The starting design is a 91-residue minibinder with three helices, modelled against a bacterial enzyme, nicotinate-nucleotide--dimethylbenzimidazole phosphoribosyltransferase. It sits mainly along a helix near the target's N-terminus and reaches onto a neighbouring loop.

Target sequence: MEKGMFENVLKDSIMRRLNNLTKPIGSLGYLEKIALKMGLIQNKVIPDLPKVKRIYVFAADHGVVEQGVSAYPKQVTYQMVLNFLNGGAAINVFGRHVGADVYVVDAGVDGDFEFTHPNLINAKIGYGTADFTKGPAMTRTQAIECIEKGKEIAKKAIEEGTDLLVLGDMGIGNTTTATAISVAFGFDIDEILDIGTPIDNDTLERKRQAVEKAIEINKPNADDPIDVLEKVGGFCIGQMAGFIIEATSRHIPVVVDGFPTTAALLLAWKLEPSVLDFVFAGHKSKVKGHKVLLDAMNLRPILDLDMRLGEGTGGALAISIIEAAIKMIREMATFDDAGVSKGSDSV

Starting binder: SDEEEYRRLRREAQAILRQILALYKLLDKYAPKNAKARAALKAFEDLILAIFNGPDRPLDMKEIVEKAKDVLAYLKEVYPIAVKDDEEAND

Predicted complex (target, then binder):
């Protein structure tokens, strides 16, 4: 017996309301599916607008940068954490625009923050992961700790009243780590690896070689997602996976952003398949592997703006569209209320 | 026990709501413009809003069962009338 007879009634009731709004059936397209998903998440026919929106940018260093896989030096990770705390980054601008507070999680930055800040969360597992072309990225104990730290952060956010969460990632080399995780779970490296700008073929070749070497030497077991995280993961990605699992277990929606946040979702999904019922894909980034992962998880991105920055920026902007969908189902007149005649295909 | 009674009431509510949903779908399909059918569909919508978007005090399971029984009885009364009207119009 299905546990959700009330759930089936709820879904049918949301759809009945959507189809009775003064519009042709389905004419607001994906906004109607977003509203349906929010109603199911909130267990309401007419979902509420989020009251407290938060963006969590998970920051960590990735040892694979020793293979020359990034154009930026690793010190940029630490420097961007400072920029996030000072309010100067794109995510800070967009957070203010959509009314979401920005938090930064030190998941494993290779540097010490010799100060406290109310928006800086100390969850440091280590000073960057090991170079996974030479052995595991972390220990299994550290991989488990990543998951548990992420869960603790989500739990606290929700206990503080957060009802919409957005993920961002900051870490030099993180797309190489996200690629390695994807390949470890059986994705084709040729479909995942970003072939971006052709003028940087040497960097792309170093990324391919690093990922192939990491898989060859570590032999991550796809049937054990903690083994994948241990061997070819990152501290930020592991914590985001735990964050997703905990937030979704508490029925709080999570918006993922670019390729590293979506690799974290892939890890969370392998650990707990039900997470997808509570996740929105904020945007399709310009990183080609990103769409491959979204398609595999049957997640349609809300925005497609050719962005490739990260930090949670696409997810933050998608808040506006999510809220528009909620306002649509809350505020539009119904045919019955307005006295407007329904079309013959309304039901 | 109180826990056993809650589980029994929950199963009863689920069974009643399943019947309501089935009748609602049949009325919406076969008699969508019938005035009595529309009134019955509104009674169902009001019940659903009371359950999911309801007042400050949530309905307990006994209240849900009681209200669902009333709506089911109403739908059972309306359904044969609306279907019969439709069948006679097709003759």
């Amino acid at each position: 017996m299905e546990k959700g007879m009330f759930e089936n009634v709820l879904k049918d009731s949301i759809m009945r309301r959507l189809n009775n709004l003064t519009k042709p059936i389905g004419s607001l397209g994906y906004l109607e599916k977003i509203a349906l998903k929010m109603g199911l998440i909130q267990n309401k026919v007419i979902p509420d607008l989020p009251k407290v929106k938060r963006i969590y940018v998970f920051a960590a260093d990735h040892g694979v940068v020793e293979q020359g896989v990034s154009a930026y030096p690793k010190q940029v990770t630490y420097q961007m954490v400072l920029n996030f705390l000072n309010g100067g980054a794109a995510i800070n601008v967009f957070g203010r625009h959509v009314g979401a507070d920005v938090y930064v999680v030190d998941a494993g930055v290779d540097g010490d923050f010799e100060f406290t800040h109310p928006n800086l969360i100390n969850a440091k597992i280590g000073y960057g992961t090991a170079d996974f072309t030479k052995g595991p990225a972390m220990t299994r104990t550290q991989a488990i700790e990543c998951i548990e730290k992420g869960k603790e952060i989500a739990k606290k956010a929700i206990e503080e009243g957060t009802d919409l969460l957005v993920l961002g990632d900051m870490g030099i080399g993180n797309t190489t780590t996200a690629t390695a995780i994807s390949v470890a779970f059986g994705f084709d490296i040729d479909e995942i690896l970003d072939i971006g700008t052709p003028i940087d073929n040497d960097t792309l070749e170093r990324k391919r070689q690093a990922v192939e070497k990491a898989i060859e030497i570590n032999k991550p077991n796809a049937d054990d997602p903690i083994d994948v995280l241990e061997k070819v993961g990152g501290f930020c990605i592991g914590q985001m996976a735990g964050f997703i699992i905990e937030a979704t277990s508490r029925h709080i929606p999570v918006v993922v952003d670019g390729f590293p946040t979506t690799a974290a979702l892939l890890l969370a999904w392998k650990l707990e398949p039900s997470v997808l019922d509570f996740v929105f894909a904020g945007h399709k980034s310009k990183v080609k592997g990103h769409k491959v992962l979204l398609d595999a998880m049957n997640l349609r991105p809300i925005l497609d703006l050719d962005m490739r920055l990260g930090e949670g920026t696409g997810g933050a902007l998608a808040i506006s569209i999510i809220e528009a969908a909620i306002k649509m189902i809350r505020e539009m007149a119904t045919f019955d209320d307005a006295g407007v005649s329904k079309g013959s295909d309304s039901v | 026990s109180d826990e056993e009674e809650y589980r029994r009431l929950r199963r009863e509510a689920q069974a009643i709501l399943r019947q309501i949903l089935a009748l609602y779908k049949l009325l919406d399909k076969y008699a969508p413009k019938n005035a009595k059918a529309r009134a019955a569909l509104k009674a169902f919508e009001d019940l659903i809003l009371a359950i999911f978007n309801g007042p400050d005090r949530p309905l307990d399971m006994k209240e849900i069962v009681e209200k669902a029984k009333d709506v089911l009885a109403y739908l059972k009364e309306v359904y044969p009338i609306a279907v019969k009207d439709d069948e006679e119009a097709n003759d």

The binder's Ala13, Gln14, Leu17, Ile51, Phe52 and Ile64 gather around target Phe6. Farther along the target helix, Asp12 and Arg16 form salt bridges with binder Lys25 and Asp28, respectively. Binder Leu49, Phe52 and Asn53 cover the target loop from Asn43 to Ile46.

All structures and binding changes here are computational predictions, not experimental observations. Each variant is made from, and compared with, the best design so far, called the reference.

How does I64M rate as a change to the binder? Harmful to binding, the prediction says. Ile64, in the binder's third helix, rests against target Phe6. A flexible methionine may support that ring less well than a branched isoleucine, but the variant cannot be placed reliably on the target, so its contacts are unknown.

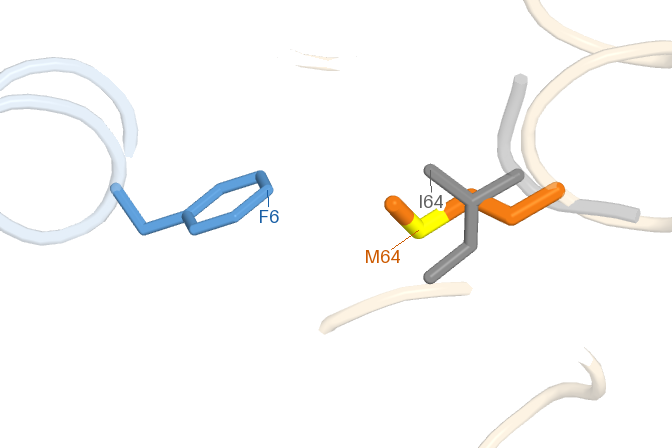
I64M beside target Phe6, with the old side chain in gray, the new one in orange and the target in blue. In every panel, a dashed line is a polar contact in that particular model; the discussion ignores those that don't recur across predictions.

Assuming the N53L variant were built, would it beat the reference? Probably not; it is predicted to fall short. Binder Asn53, in a loop, touches target Lys44 and Ile46 and hydrogen-bonds to the backbone of Val45 and Ile46. Leucine's side chain cannot make such bonds, which may explain the loss, though no dependable model of this complex emerges.

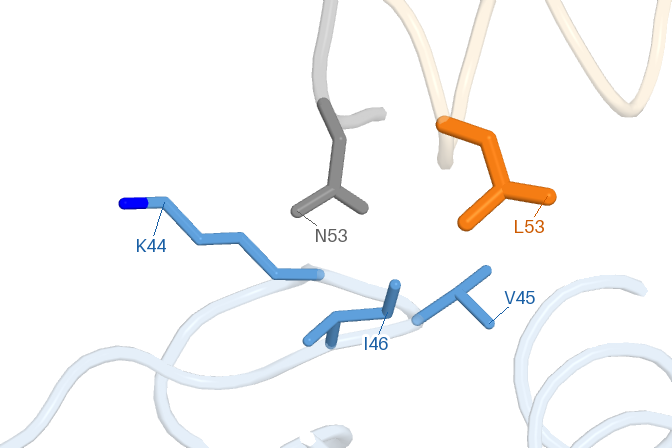
N53L beside target Lys44, Val45 and Ile46.

Good or bad for binding: F52Y? Neither, as modelled. Phe52, in the binder's second helix, lies among target Phe6, Leu10, Asn43, Lys44 and Val45. Tyrosine keeps most of that contact and hydrogen-bonds to the backbone of target Met5 and Phe6. Those bonds may only repay the cost of taking a hydroxyl out of water. Phenylalanine stays.

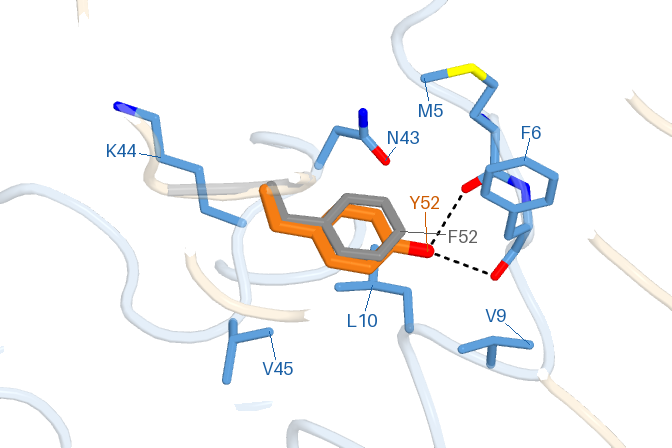
F52Y among target Met5, Phe6, Leu10 and Asn43 to Val45.

If I48A were made, would binding suffer? No, predicted binding improves greatly, and this variant becomes the reference. In the second helix, Ile48 presses against target Val9, whereas alanine only grazes target Val9, Ser13 and Val45. Meanwhile, binder Leu17 gains contact with target Val9, and binder Leu21 with target Met5 and Asn8. The bulkier residue may have been propping the surfaces apart, keeping the first helix from settling in.

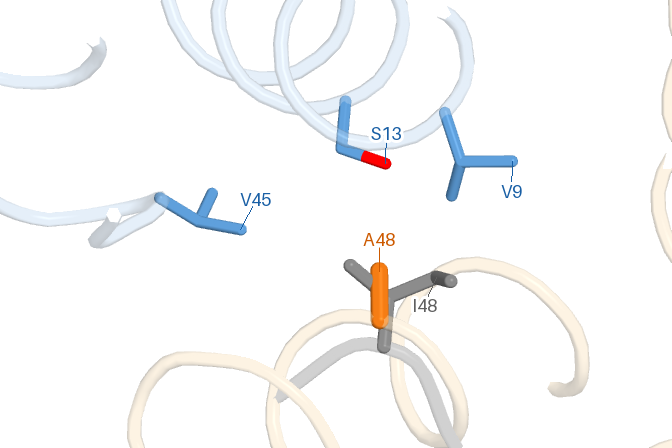
I48A with target Val9, Ser13 and Val45.

Do Q14E and E45D together improve or worsen binding? They improve it by a large predicted margin, and both swaps are carried forward. Glu14, in the first helix, touches target Met5 and Phe6 as glutamine did. In the second helix, Glu45 hardly meets target Arg16, but the shorter Asp45 forms a salt bridge with it. Binder Phe44 also gains contact with that arginine, and binder Tyr24 gains a hydrogen bond to target Asp12. A better-placed negative charge is a plausible cause, although this variant cannot divide the credit between the swaps.

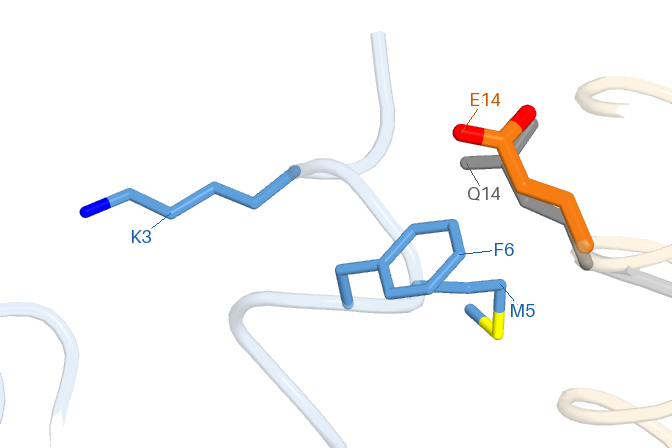
Q14E with target Lys3, Met5 and Phe6.

What does Y24L do to affinity? Computed affinity drops sharply. From the first helix, Tyr24 lies against target Asp12 and Arg16 and hydrogen-bonds to the aspartate; leucine merely brushes the arginine. Binder Lys25 also loses its salt bridge to Asp12, and contacts around target Met5 rearrange. Tyrosine's reach and hydroxyl seem to hold this region in position, and a new salt bridge from binder Arg10 to target Glu2 does not compensate.

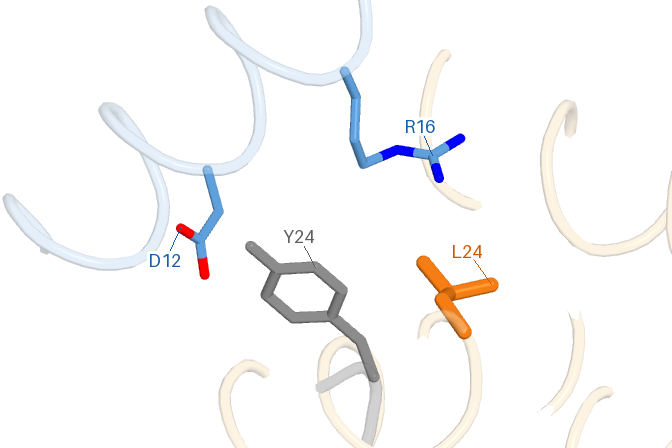
Y24L facing target Asp12 and Arg16.

How does the pairing of K33R and D45E rate? Harmful, going by predicted binding. Lys33, in a binder loop, has no lasting target contact, and arginine only skims target Lys342 and Ser344. Glu45 gives up the salt bridge to target Arg16, while binder Tyr24 and Lys25 let go of target Asp12. That makes D45E the likelier culprit, without clearing K33R.

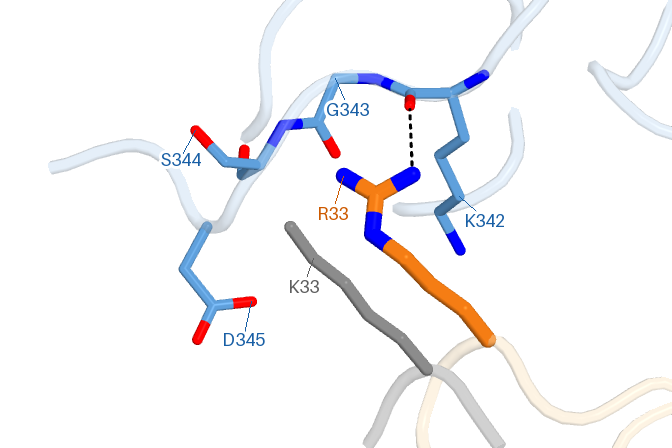
K33R near target Lys342 to Asp345.

Would a D45S variant outdo the reference? Probably not; it is expected to bind far more weakly. Serine is uncharged and makes no stable contact where aspartate paired with target Arg16. The first helix changes its contacts too, with Glu14 and Arg18 leaving target Met5. This single swap shows that Asp45 matters in the model, probably through its salt bridge.

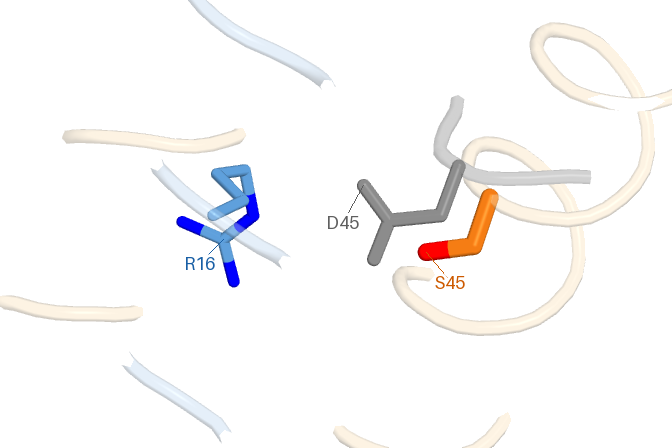
D45S opposite target Arg16.

Is I64L good or bad for binding? Bad, according to the model. Leucine touches target Phe6 just as isoleucine does, so the contacts do not explain the drop. Since methionine also falls short, this position may prefer isoleucine's particular shape.

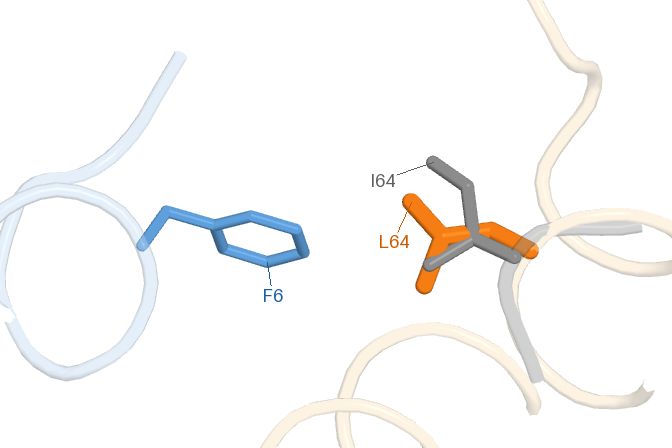
I64L next to target Phe6.

Would binding suffer with Y24W? Yes, it is predicted to weaken. Tryptophan still lies against target Asp12 and Arg16 but lacks tyrosine's hydrogen bond to Asp12. The loss is smaller than with leucine, suggesting that both an aromatic face and a well-placed hydroxyl contribute.

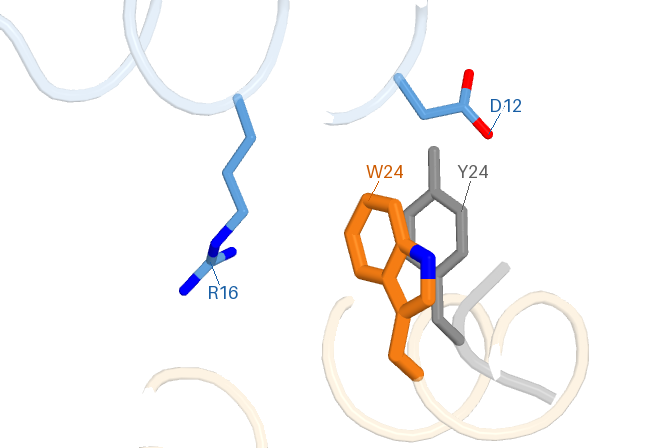
Y24W with target Asp12 and Arg16.

Does D60T improve or worsen binding? It improves predicted binding and joins the reference. Neither aspartate nor threonine at this binder loop position keeps in touch with the target, so direct contacts offer no explanation. An effect on loop shape or overall charge is possible.

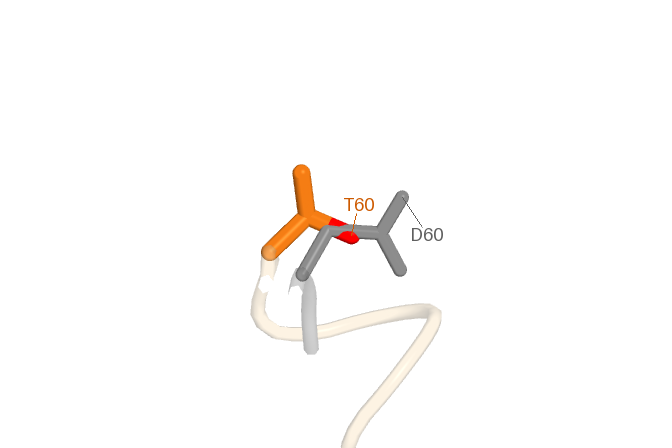
D60T, with no target residue close enough to be drawn.

What is the effect of F44Y on affinity? Modelled affinity decreases. Phe44, in the binder's second helix, sits against target Val9 and Arg16. Tyrosine keeps those contacts and adds a hydrogen bond to target Asp12, but binder Lys25 loses its salt bridge to that aspartate and binder Leu41 parts from Arg16. The new bond appears to disturb more than it contributes.

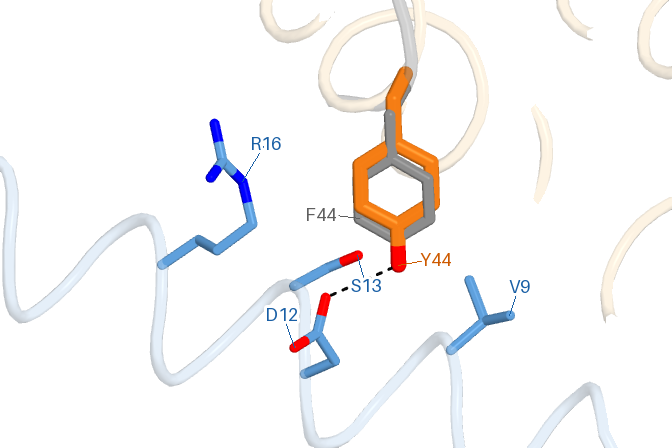
F44Y among target Val9, Asp12, Ser13 and Arg16.

How does F44Y rate when combined with D45E? Very harmful to predicted binding. Binder Tyr44 again touches target Val9 and bonds to Asp12, but both it and Leu41 lose contact with target Arg16, which Glu45 scarcely meets. The fall is larger than with F44Y alone, suggesting that glutamate, despite the same charge, has a less suitable length than aspartate.

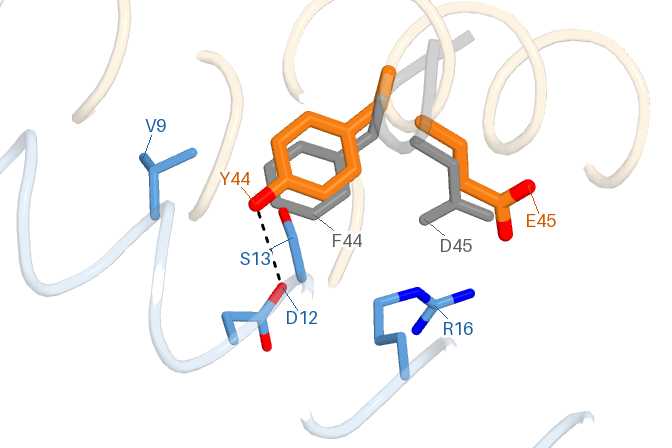
F44Y and D45E with target Val9, Asp12, Ser13 and Arg16.

If built, would L41P bind better than the reference? Probably not; it is computed to be weaker. Leu41 leans on target Arg16 from the second helix, and proline keeps little of that contact. Proline also lacks the backbone NH used in helical hydrogen bonds, so it may distort the helix carrying Phe44 and Asp45.

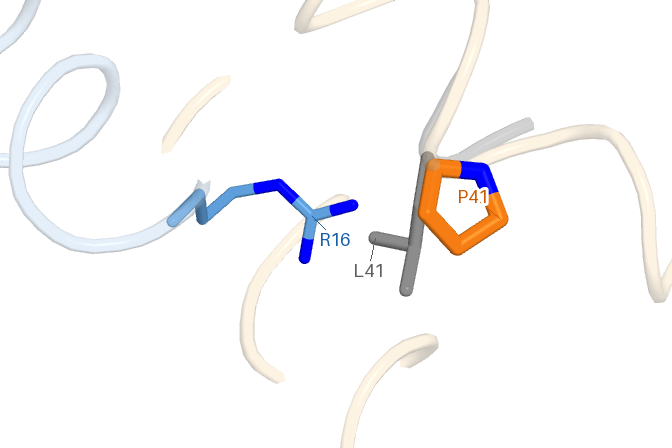
L41P beside target Arg16.

Good or bad for binding: P32A? Neither; predicted binding is about the same, so proline stays. This binder loop position has no persistent target contact with either side chain, which fits the neutral result.

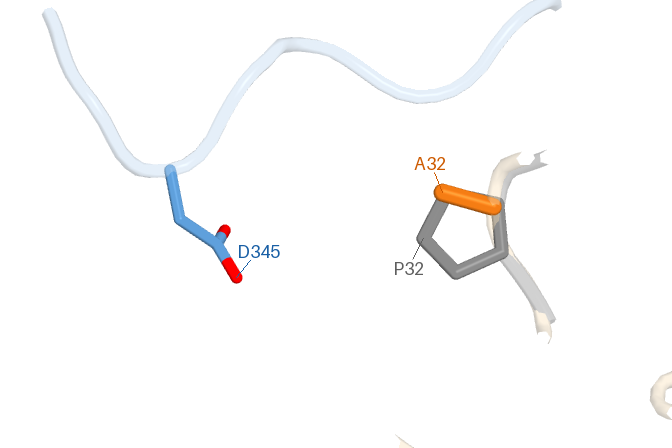
P32A near target Asp345.

The best design overall carries Q14E, E45D, I48A and D60T. It is predicted to bind far better than the start, with a confidently modelled interface.

Final binder: SDEEEYRRLRREAEAILRQILALYKLLDKYAPKNAKARAALKAFDDLALAIFNGPDRPLTMKEIVEKAKDVLAYLKEVYPIAVKDDEEAND

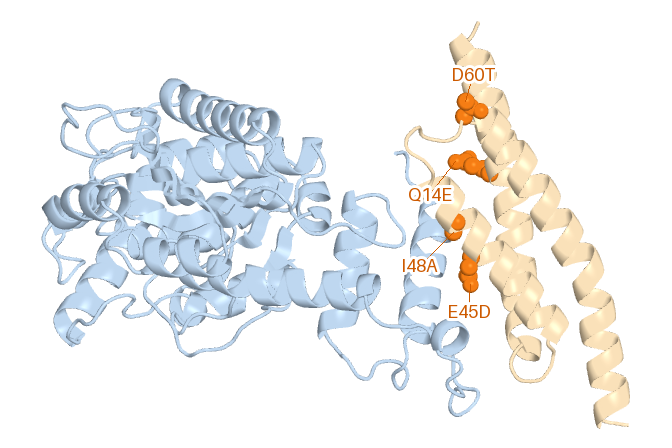
The final complex, with the target in pale blue, the binder in pale orange and side chains that differ from the start as orange spheres.

The predictions favor a close hydrophobic fit around target Met5, Phe6 and Val9, supplied by binder residues including Leu17, Leu21, Ile51, Phe52 and Ile64. Position 64 prefers isoleucine to leucine or methionine, position 52 accepts phenylalanine or tyrosine, and position 48 does much better with a small alanine than with isoleucine. At the target loop, they favor binder Asn53, whose amide can bond to the backbone.

Around target Asp12 and Arg16, the favored binder has Tyr24 for its ring and hydroxyl, a positive Lys25, a negative Asp28 and a short, negative Asp45, with Leu41 and Phe44 lying against the arginine. Away from the interface, threonine is preferred to aspartate at 60. The changes to avoid, by these predictions, are removing or lengthening the acid at 45, giving up the hydrogen bonds at 24 or 53, adding a hydroxyl at 44 and putting proline into the helix at 41.